Questions and answers on an antibody Fv against a PAS domain

Target, a PAS domain-containing protein from Rhodospirillales: MIGEQPKGGIYNIDGDHPCEREHLLIDLAYDSSRFKDILSLWTSLRTENALPTKSDFSPHAFNRSALPYLILIDVEHDPLRFRYRLTGTMAESIQNANLTGHYVDDQEPIKLRDLLQTDLEELVRSKTPQHVRLTFTNIAGYPRRLQILRLPLSKNDQESPGEVDHILVVVQFESGE
Starting design, an antibody Fv with chains VH and VL: VH: EVKLHQSGAELVNPGASVKISCKAPGYKLSSLLTEWVKQRPGHGLEWIGEIYLLSDSINYNEKFKDKATFTADTSSNTAYMQLSSLTSDDSAVYYCAKDNFIYWGQGTTVTVSS VL: DIELTQSPSSMYASLGERVTITCKASQDIKKEFNWFQQKPGKSPKTLIYHANKLADGVPSRFSGSGSGQDYSLIISSLEFEDMGIYYCLQLHGEPLTFGGGTKLELK

Co-folded model of the target and the binder:
Amino acid sequence: MIGEQPKGGIYNIDGDHPCEREHLLIDLAYDSSRFKDILSLWTSLRTENALPTKSDFSPHAFNRSALPYLILIDVEHDPLRFRYRLTGTMAESIQNANLTGHYVDDQEPIKLRDLLQTDLEELVRSKTPQHVRLTFTNIAGYPRRLQILRLPLSKNDQESPGEVDHILVVVQFESGE
Amino acid sequence: EVKLHQSGAELVNPGASVKISCKAPGYKLSSLLTEWVKQRPGHGLEWIGEIYLLSDSINYNEKFKDKATFTADTSSNTAYMQLSSLTSDDSAVYYCAKDNFIYWGQGTTVTVSS
Amino acid sequence: DIELTQSPSSMYASLGERVTITCKASQDIKKEFNWFQQKPGKSPKTLIYHANKLADGVPSRFSGSGSGQDYSLIISSLEFEDMGIYYCLQLHGEPLTFGGGTKLELK
Repeated sequence: MIGEQPKGGIYNIDGDHPCEREHLLIDLAYDSSRFKDILSLWTSLRTENALPTKSDFSPHAFNRSALPYLILIDVEHDPLRFRYRLTGTMAESIQNANLTGHYVDDQEPIKLRDLLQTDLEELVRSKTPQHVRLTFTNIAGYPRRLQILRLPLSKNDQESPGEVDHILVVVQFESGE
Repeated sequence: EVKLHQSGAELVNPGASVKISCKAPGYKLSSLLTEWVKQRPGHGLEWIGEIYLLSDSINYNEKFKDKATFTADTSSNTAYMQLSSLTSDDSAVYYCAKDNFIYWGQGTTVTVSS
Repeated sequence: DIELTQSPSSMYASLGERVTITCKASQDIKKEFNWFQQKPGKSPKTLIYHANKLADGVPSRFSGSGSGQDYSLIISSLEFEDMGIYYCLQLHGEPLTFGGGTKLELK
């Protein structure tokens, strides 16, 4: 393990812009008006044999006020890669850039890239939700402090039942909405 | 003020089809959900339907399911609505909107000639 | 369908006056509700989303309130630029539906 593994969500290297990640208890996501309905829906649909699918998250299945804050990530296997598919209008301000079509493993800054890649790989392995706080300076120079809820999803194909093929991400900015 | 850009006004014959585009500006509106609305005097505002890219679903108002067809091109950040078999009742201003109607297009006037 | 009954259908008001427009839903819509303004010859502009949240670039004299079936749009001090038609919209159930509009005119 590298000695900079986050514990409470912080790493700094070589005077670069700080990138900090804190693991939050998943139960704290139920205190968020933006996270709670989506997490509840995911939890209600999760079974021993299957993950929820992206089609389960129709615009009327949860509070629509969350829609601008969603990100959908495609998960490719062999090799494992993560590609931004869709980004809500408010979530675009995370990087002040449209990341649609881009891979996480090509993202800047490198410290953020590696942290995100590590967390997404763990999500795929564990098949359980993640709740994190993330603090960094984006590539346009803007400070970002946000909470993130990540939910694994599957097509549940017969060839690969329960294999994660999408990640639904919900963003909450801590300096306001 | 952020606005969606819709294709220009259409003057068409009865029985024709038109395709209206709705493009979000640049990198700012990578929308999950595009809504379509019809407005004409005396009929108020009517929801035509929506295309929802997260679940790849299309939901039509029953009144319009045989009239409208939605498509989208995520690479160009553009949504489309095709209106078919046009009649004088289809003469209206058509709007797109995104992400819970937070942003609206400028509208596209369709006029179906006599 | 969820019906929205918007009141009044039209009104006259003076500059600086407090204006209240109401919208009643036929069922509980859980604040999945927007207000928007349309000026003559212009496209709609969303003022309030999620019942009480002010959209970007909208003056602070606008506010929204309500829950359940009963919602209000309030203009605290009317300005000349506020003339136009105001609509409510519910996003709780399909089909999505609009109020009939409130035309706001200068007295």

Everything here, structures and binding outcomes alike, is computed; nothing has been measured. Residues are numbered sequentially along each chain.

Q: Where does the starting design sit, and what holds it there?
A: The modelled site mixes charged, polar and greasy patches. Target Arg64, on a helix, faces two acids, VH Glu35 and VH Glu50, which both form salt bridges with it, while VH Asn100 hydrogen-bonds to its side chain and backbone. VH Tyr52 lies over the loop Phe57-Ser58-Pro59 and also packs against Leu67. VH Leu32 and VH Leu53 meet strand leucines, including Leu86. VH Asp56 pairs with Lys54, and VH Asp99 hydrogen-bonds to Thr89. On the other chain, VL His50 touches Ser65, VL Leu91 rests on Arg64, and VL Glu94 hydrogen-bonds to His60. Each variant below is compared with the reference, meaning the best design so far, which at first is the starting design.

1. Q: What do the edits Y27P and L54F, both in VH, do to the predicted strength of the complex?
A: Nothing notable; the variant is predicted to bind about as well, and the reference stays as it was. VH Tyr27 packs on target Asn96 and Ala97, whereas Pro27 makes only slight contact with Asn98. VH Leu54 packs on Lys54; the larger, aromatic Phe54 keeps that contact and adds Phe57, Leu72 and Leu168. VH Ser30 also gains a hydrogen bond to Glu92. One edit gives up contacts and the other adds them, but the contacts don't settle why the two designs come out level.

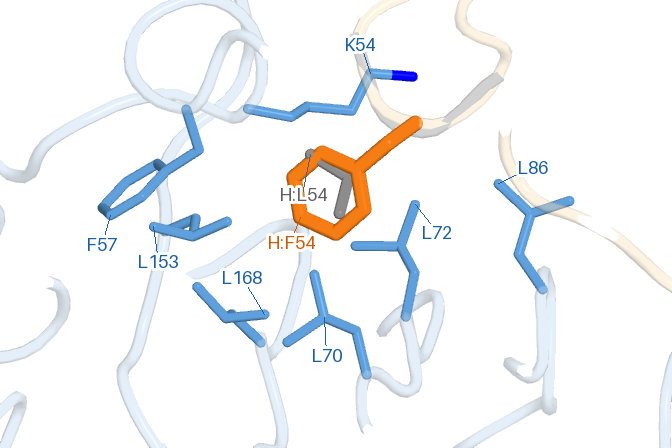
Close-up of VH L54F, with the old side chain gray, the new one orange and target residues blue, including Lys54, Phe57, Leu72 and Leu168. In every panel, a dashed line is a polar contact in that particular model; the text goes by what most predictions agree on, which may be fewer bonds.

2. Q: If the variant with VH edits L33K and S55D were made, would it be expected to lose grip on the target?
A: Yes, its predicted grip loosens greatly, so the reference is kept. VH Leu33 lies lightly against target Arg64 and Leu67, and VH Ser55 packs on the target's own Ser55. The variant's modelled placement is too uncertain to show what Lys33 and Asp55 touch. One likely contributor is that Lys33 brings a positive charge near Arg64, which is also positive. The two edits arrive together, so their shares of the loss are unknown.

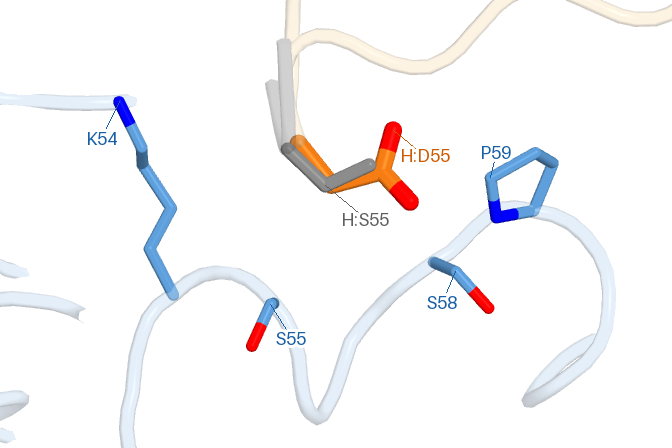
Close-up of VH S55D, with target residues Lys54, Ser55, Ser58 and Pro59.

3. Q: Do the VH edits Y27P and L29I undermine what the reference already does well against the target?
A: No, they are predicted to build on it, and this variant becomes the new reference. Pro27 packs on target Asn98 in place of Tyr27's contacts with Asn96 and Ala97, and Ile29 touches Thr89 more lightly than Leu29 does. Nearby, VH Ser30 now packs on Gly88 and its backbone hydrogen-bonds to Thr89, while VH Glu50 gains a hydrogen bond to His60. Against that, VH Leu54 no longer packs firmly on Lys54, and VH Asp99 loses its packing on Thr89 and its bond to that residue's backbone. The new polar contacts may outweigh these losses, but the contacts don't prove it, nor show which edit matters more.

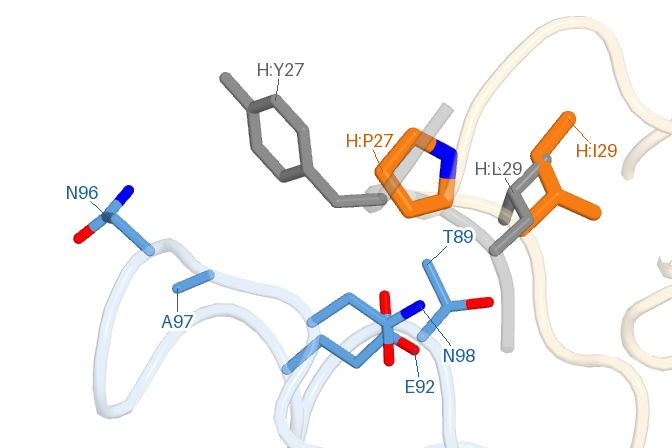
Close-up of VH Y27P and L29I, with target residues Thr89, Glu92, Asn96, Ala97 and Asn98.

4. Q: Might the variant with VH edits Y52K and L54V be expected to bind the target more poorly?
A: Yes, much poorer binding is predicted, and the reference stays. VH Tyr52 packs on target Phe57, Ser58, Pro59 and Leu67, and its side chain hydrogen-bonds to the backbone of Phe57. VH Leu54 makes light contact with Lys54, Phe57 and several leucines. The variant's own contacts can't be read with confidence. Lys52 has no aromatic ring to cover the loop as tyrosine does, which probably hurts, though the smaller Val54 may contribute too.

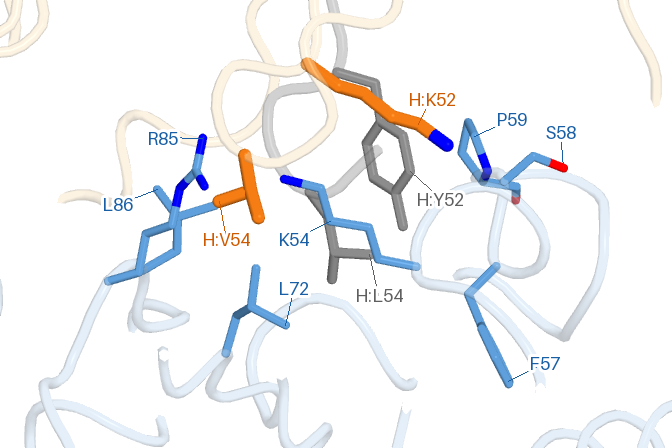
Close-up of VH Y52K and L54V, laid onto the earlier design's pose, with target residues including Phe57, Ser58, Pro59 and Leu86.

5. Q: What do the VH edits S55R and N100R do to the predicted strength of the complex?
A: They weaken it greatly, and the reference is unchanged. VH Asn100 packs on target Arg64 and hydrogen-bonds to both its side chain and its backbone; VH Ser55 packs on Ser55. No dependable placement emerges for either new arginine. Arg100 would set positive charge against positive charge at Arg64, a plausible source of trouble, but the result belongs to the pair.

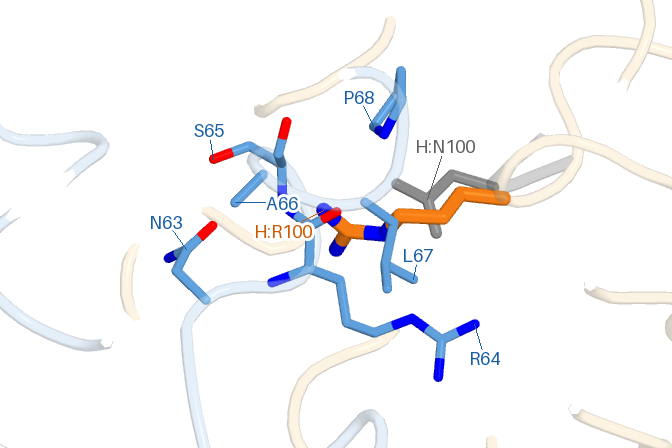
Close-up of VH N100R, laid onto the earlier design's pose, with target residues including Asn63, Arg64, Ser65 and Leu67.

6. Q: If the variant with VH edits L32K and E50S were made, would its predicted grip on the target slip?
A: Yes, by a large margin, so the reference carries on. VH Leu32 packs on target Leu67 and Leu86, while Lys32 keeps only Leu86. VH Glu50 holds Arg64 by a salt bridge and His60 by a hydrogen bond; Ser50 has no lasting contact with the target. VH Leu33 and Leu54 pick up some greasy contacts, but Pro27 loses Asn98, and Ser30 loses both Gly88 and its backbone bond to Thr89. Removing the negative charge opposite Arg64 is a likely part of the cost, though Lys32 may share the blame.

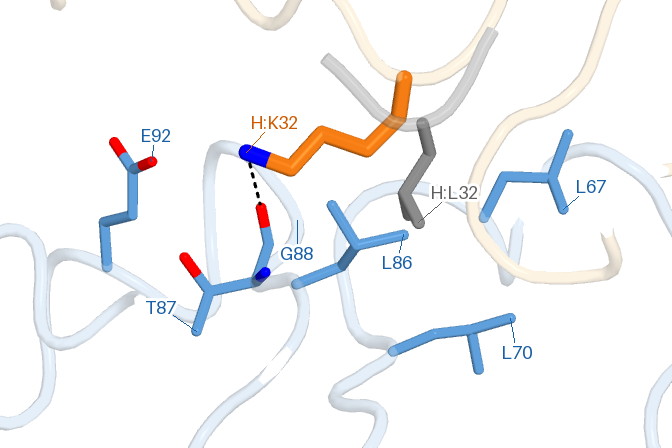
Close-up of VH L32K, with target residues including Leu67, Leu70, Leu86 and Glu92.

7. Q: Do the VH edits D56K and D99W undermine what the reference already does well against the target?
A: Yes, they are predicted to undermine it badly, and the reference holds its place. VH Asp56 forms salt bridges with target Lys54 and Arg85, and VH Asp99 hydrogen-bonds to Thr89. Where Lys56 and Trp99 end up is unclear in the model. Lys56 would place a positive charge where an acid had been balancing two others, which probably costs binding; how much bulky Trp99 adds can't be told.

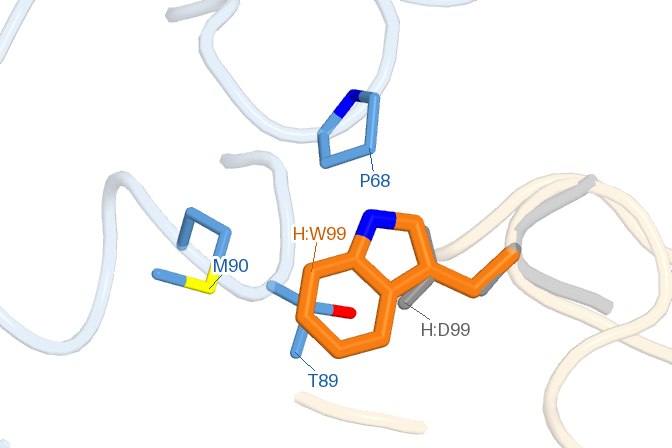
Close-up of VH D99W, laid onto the earlier design's pose, with target residues Pro68, Thr89 and Met90.

8. Q: Might the variant with VL edits L91R and H92Q be expected to bind the target more poorly?
A: Yes, far poorer binding is predicted, and the reference is retained. VL Leu91 packs on target Arg64 and its backbone hydrogen-bonds there. Arg91 still packs on Arg64, but that backbone bond is gone and two like charges now sit close together, a probable penalty. VL His92 bonds through its backbone to His60, and Gln92 makes no stable contact. In VH, Leu32 and Leu54 gain leucine contacts, while Pro27, Ser30 and Glu50 lose theirs with Asn98, Gly88 and His60.

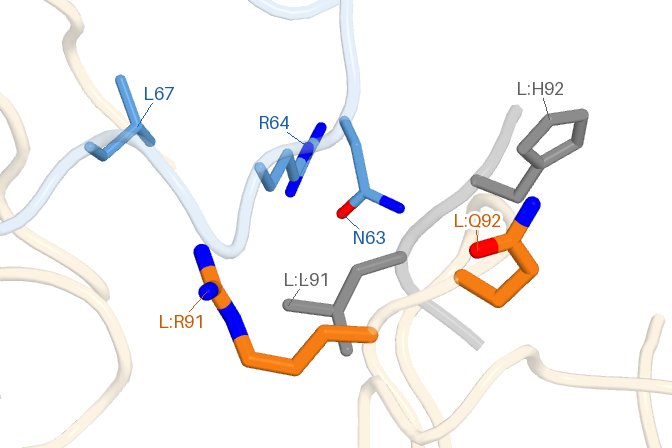
Close-up of VL L91R and H92Q, with target residues Asn63, Arg64 and Leu67.

9. Q: What do the VH edits L33F and L54D do to the predicted strength of the complex?
A: They weaken it greatly, leaving the reference in place. VH Leu33 lies lightly against target Pro59, Arg64 and Leu67; VH Leu54 sits near Lys54, Phe57 and Leu70, Leu72, Leu86 and Leu168. The variant's contacts can't be read reliably. A charged Asp54 is likely a poor match for so many leucines, even with Lys54 nearby, but the larger Phe33 could also be at fault.

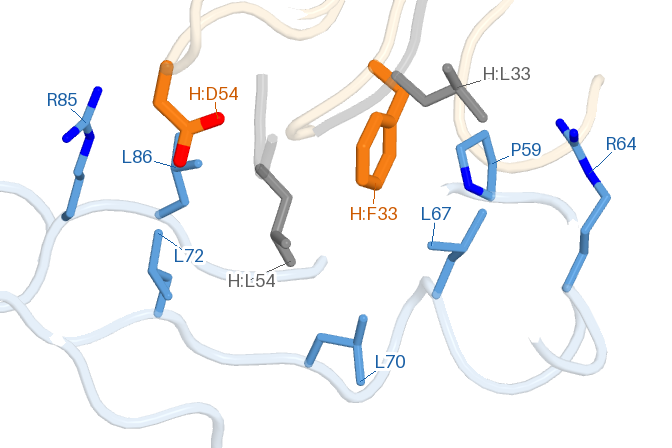
Close-up of VH L54D and L33F, laid onto the earlier design's pose, with target residues including Pro59, Arg64, Leu72 and Leu86.

10. Q: If the variant with VH edits L53V and N59Q were made, would it be expected to lose grip on the target?
A: Yes, its predicted grip loosens, and the reference remains. Val53 still packs on target Leu86 as Leu53 does, while Gln59 loses Asn59's light touch on Pro59. The whole binder also shifts: VH Pro27 moves from Asn98 to Thr89, Lys28 reaches Met90, and Ser30 loses Gly88 and its backbone bond to Thr89. The smaller Val53 may fill its space less well, but the shift makes any single cause hard to isolate.

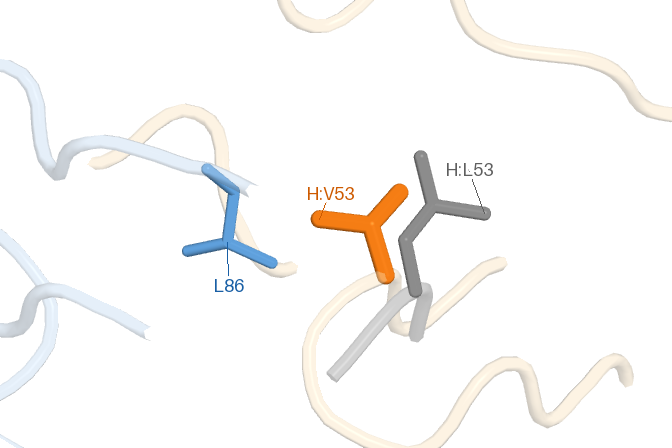
Close-up of VH L53V, with target residue Leu86.

11. Q: Do the edits Y52N in VH and E94D in VL undermine what the reference already does well against the target?
A: Yes, they are predicted to undermine it, and the reference is kept. Asn52 packs only on target Pro59, losing Tyr52's contacts with Phe57, Ser58 and Leu67 and its bond to the Phe57 backbone. VL Asp94, by contrast, keeps both the hydrogen bond and the packing that Glu94 has with His60. VH Glu50 loses its bond to His60, while VH Leu33, Leu54 and Tyr103 gain packing. The missing aromatic ring at position 52 is the likelier cause, though the pair doesn't prove it.

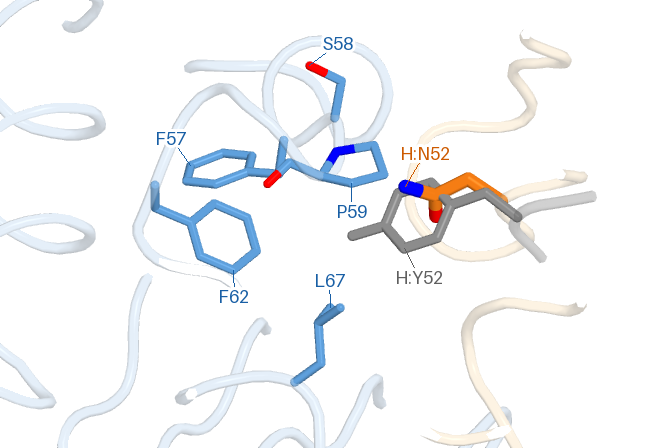
Close-up of VH Y52N, with target residues Phe57, Ser58, Pro59, Phe62 and Leu67.

12. Q: Might the variant with edits L54F in VH and E32R in VL be expected to bind the target more poorly?
A: Yes, much poorer binding is predicted, so neither edit is carried forward. Phe54 packs on target Lys54, Phe57, Leu72 and Leu168, more firmly than Leu54 does. VL Glu32, however, packs on Asn63 and Arg64 and hydrogen-bonds to the Arg64 backbone, and Arg32 keeps only faint contacts with Asp37, Phe62 and Asn63. Swapping an acid for a base beside Arg64 is probably the costly step. VH Pro27, Ser55 and Asn100 each lose a contact as well.

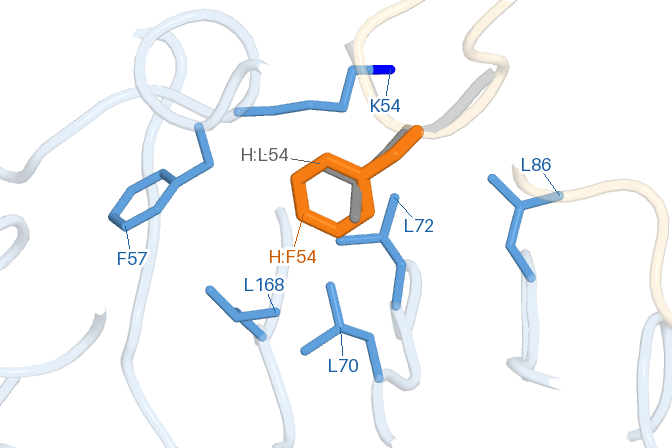
Close-up of VH L54F, with target residues including Lys54, Phe57, Leu72 and Leu168.

13. Q: What do the VH edits D56A and N59S do to the predicted strength of the complex?
A: They weaken it, and the reference stays. VH Asp56 has salt bridges with target Lys54 and Arg85; uncharged Ala56 has no steady contact at all. Ser59 drops Asn59's light touch on Pro59, and VH Glu50 loses its hydrogen bond to His60. The lost acid at position 56 probably matters most, since the contact at 59 is slight to begin with.

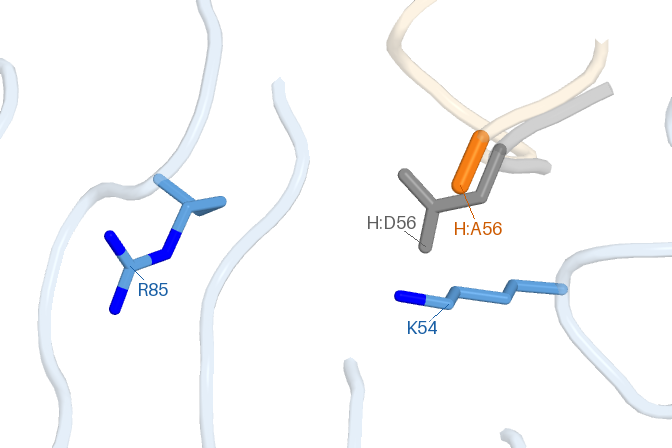
Close-up of VH D56A, with target residues Lys54 and Arg85.

14. Q: If the variant with VH edits K28Y and L54F were made, would it be expected to lose grip on the target?
A: No, its predicted grip tightens, and it becomes the new reference. Tyr28 touches target Thr89 and Glu92 only lightly, much as Lys28 does. Phe54 turns Leu54's light contacts into firm packing on Lys54, Phe57, Leu72 and Leu168. VH Asp99 regains packing on Thr89, while VH Leu32 loses Leu86. The larger aromatic surface at position 54 may explain the gain, but a contribution from Tyr28 can't be excluded.

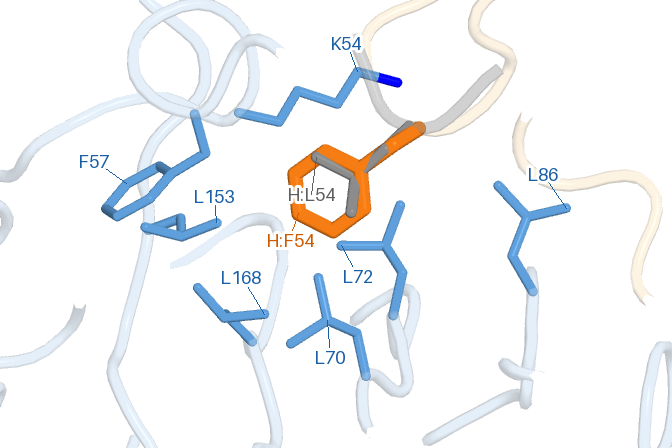
Close-up of VH L54F, with target residues including Lys54, Phe57, Leu72 and Leu168.

15. Q: Do the VH edits S55A and D99T undermine what the reference already does well against the target?
A: No, they are predicted to build on it, and this variant is the new reference. Ala55 keeps the same light contact with target Lys54 and Ser55 that Ser55 of VH has. Thr99 keeps the hydrogen bond to Thr89 and the packing there, and adds packing on Pro68. An uncharged side chain may suit Pro68 better than an acid does, though the two edits aren't tested apart.

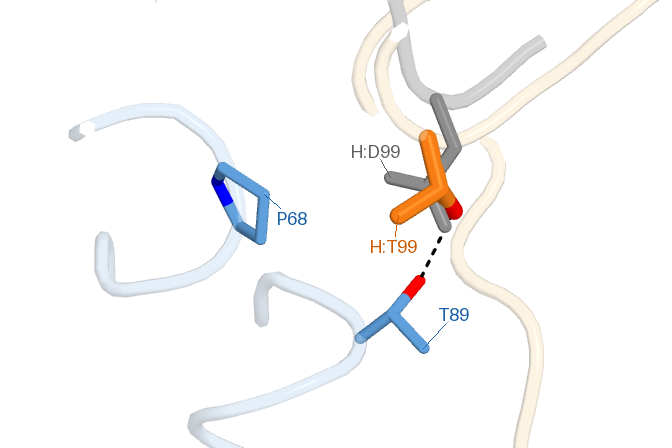
Close-up of VH D99T, with target residues Pro68 and Thr89.

16. Q: Might the variant with edits Y28T in VH and E94K in VL be expected to bind the target more poorly?
A: Yes, far poorer binding is predicted, and the reference stands. In it, VH Tyr28 packs on target Asn96 and Ala97 and hydrogen-bonds to the Asn96 backbone; Thr28 packs on Met90 instead. VL Glu94 packs on and hydrogen-bonds to His60, but Lys94 has no steady contact. The binder shifts, and VH Ser30 loses its bonds to the backbone of Thr87 and to Thr89. Losing the tyrosine ring and the acid together probably hurts, in unknown proportion.

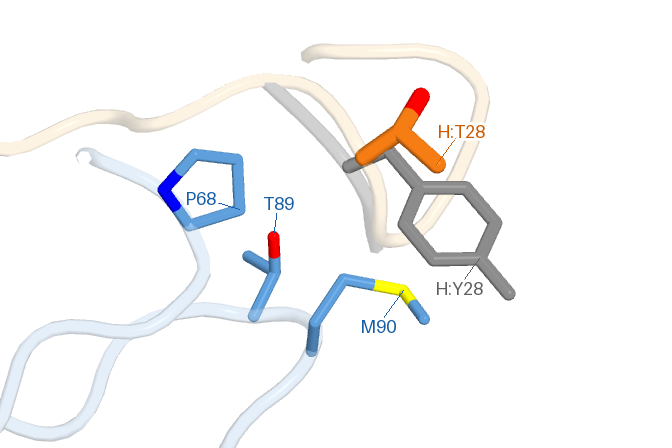
Close-up of VH Y28T, with the old binder laid onto the new pose and target residues Pro68, Thr89 and Met90.

Q: Which design is the overall best?
A: The one carrying Y27P, K28Y, L29I, L54F, S55A and D99T, all in VH. It is predicted to bind far better than the starting design.
Final design, VH and VL: VH: EVKLHQSGAELVNPGASVKISCKAPGPYISSLLTEWVKQRPGHGLEWIGEIYLFADSINYNEKFKDKATFTADTSSNTAYMQLSSLTSDDSAVYYCAKTNFIYWGQGTTVTVSS VL: DIELTQSPSSMYASLGERVTITCKASQDIKKEFNWFQQKPGKSPKTLIYHANKLADGVPSRFSGSGSGQDYSLIISSLEFEDMGIYYCLQLHGEPLTFGGGTKLELK

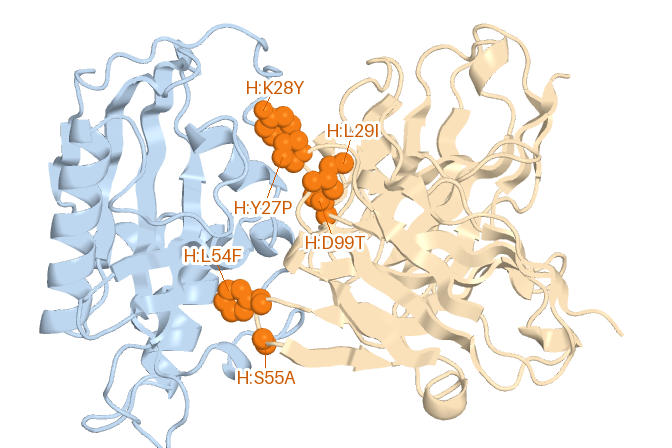
The whole final complex, with the target pale blue, the binder pale orange and the side chains that differ from the start as orange spheres.

Q: What does this target want from a binder?
A: The predictions favor negative charge around target Arg64 and Lys54: keep VH Glu35, Glu50 and Asp56 and VL Glu32, and avoid adding positive charge at VH 33 or 100 or VL 32 or 91. They favor tyrosine at VH 52 to cover the Phe57-Pro59 loop; lysine and asparagine both fare worse there. At VH 54 a large aromatic looks suitable, though Phe54 comes out level, worse or better depending on its partner edit, while valine and aspartate appear only in losing pairs. Leucine is the safer choice at VH 32, 33 and 53. VH 55 seems to want something small, since alanine is in a winning pair and aspartate and arginine in losing ones. At VH 99, threonine looks good beside Pro68 and Thr89, and tryptophan looks risky. Tyrosine at VH 28 and an acid at VL 94, to meet His60, also look worth keeping. Most of these edits were tried in pairs, so each lesson about a single position remains tentative.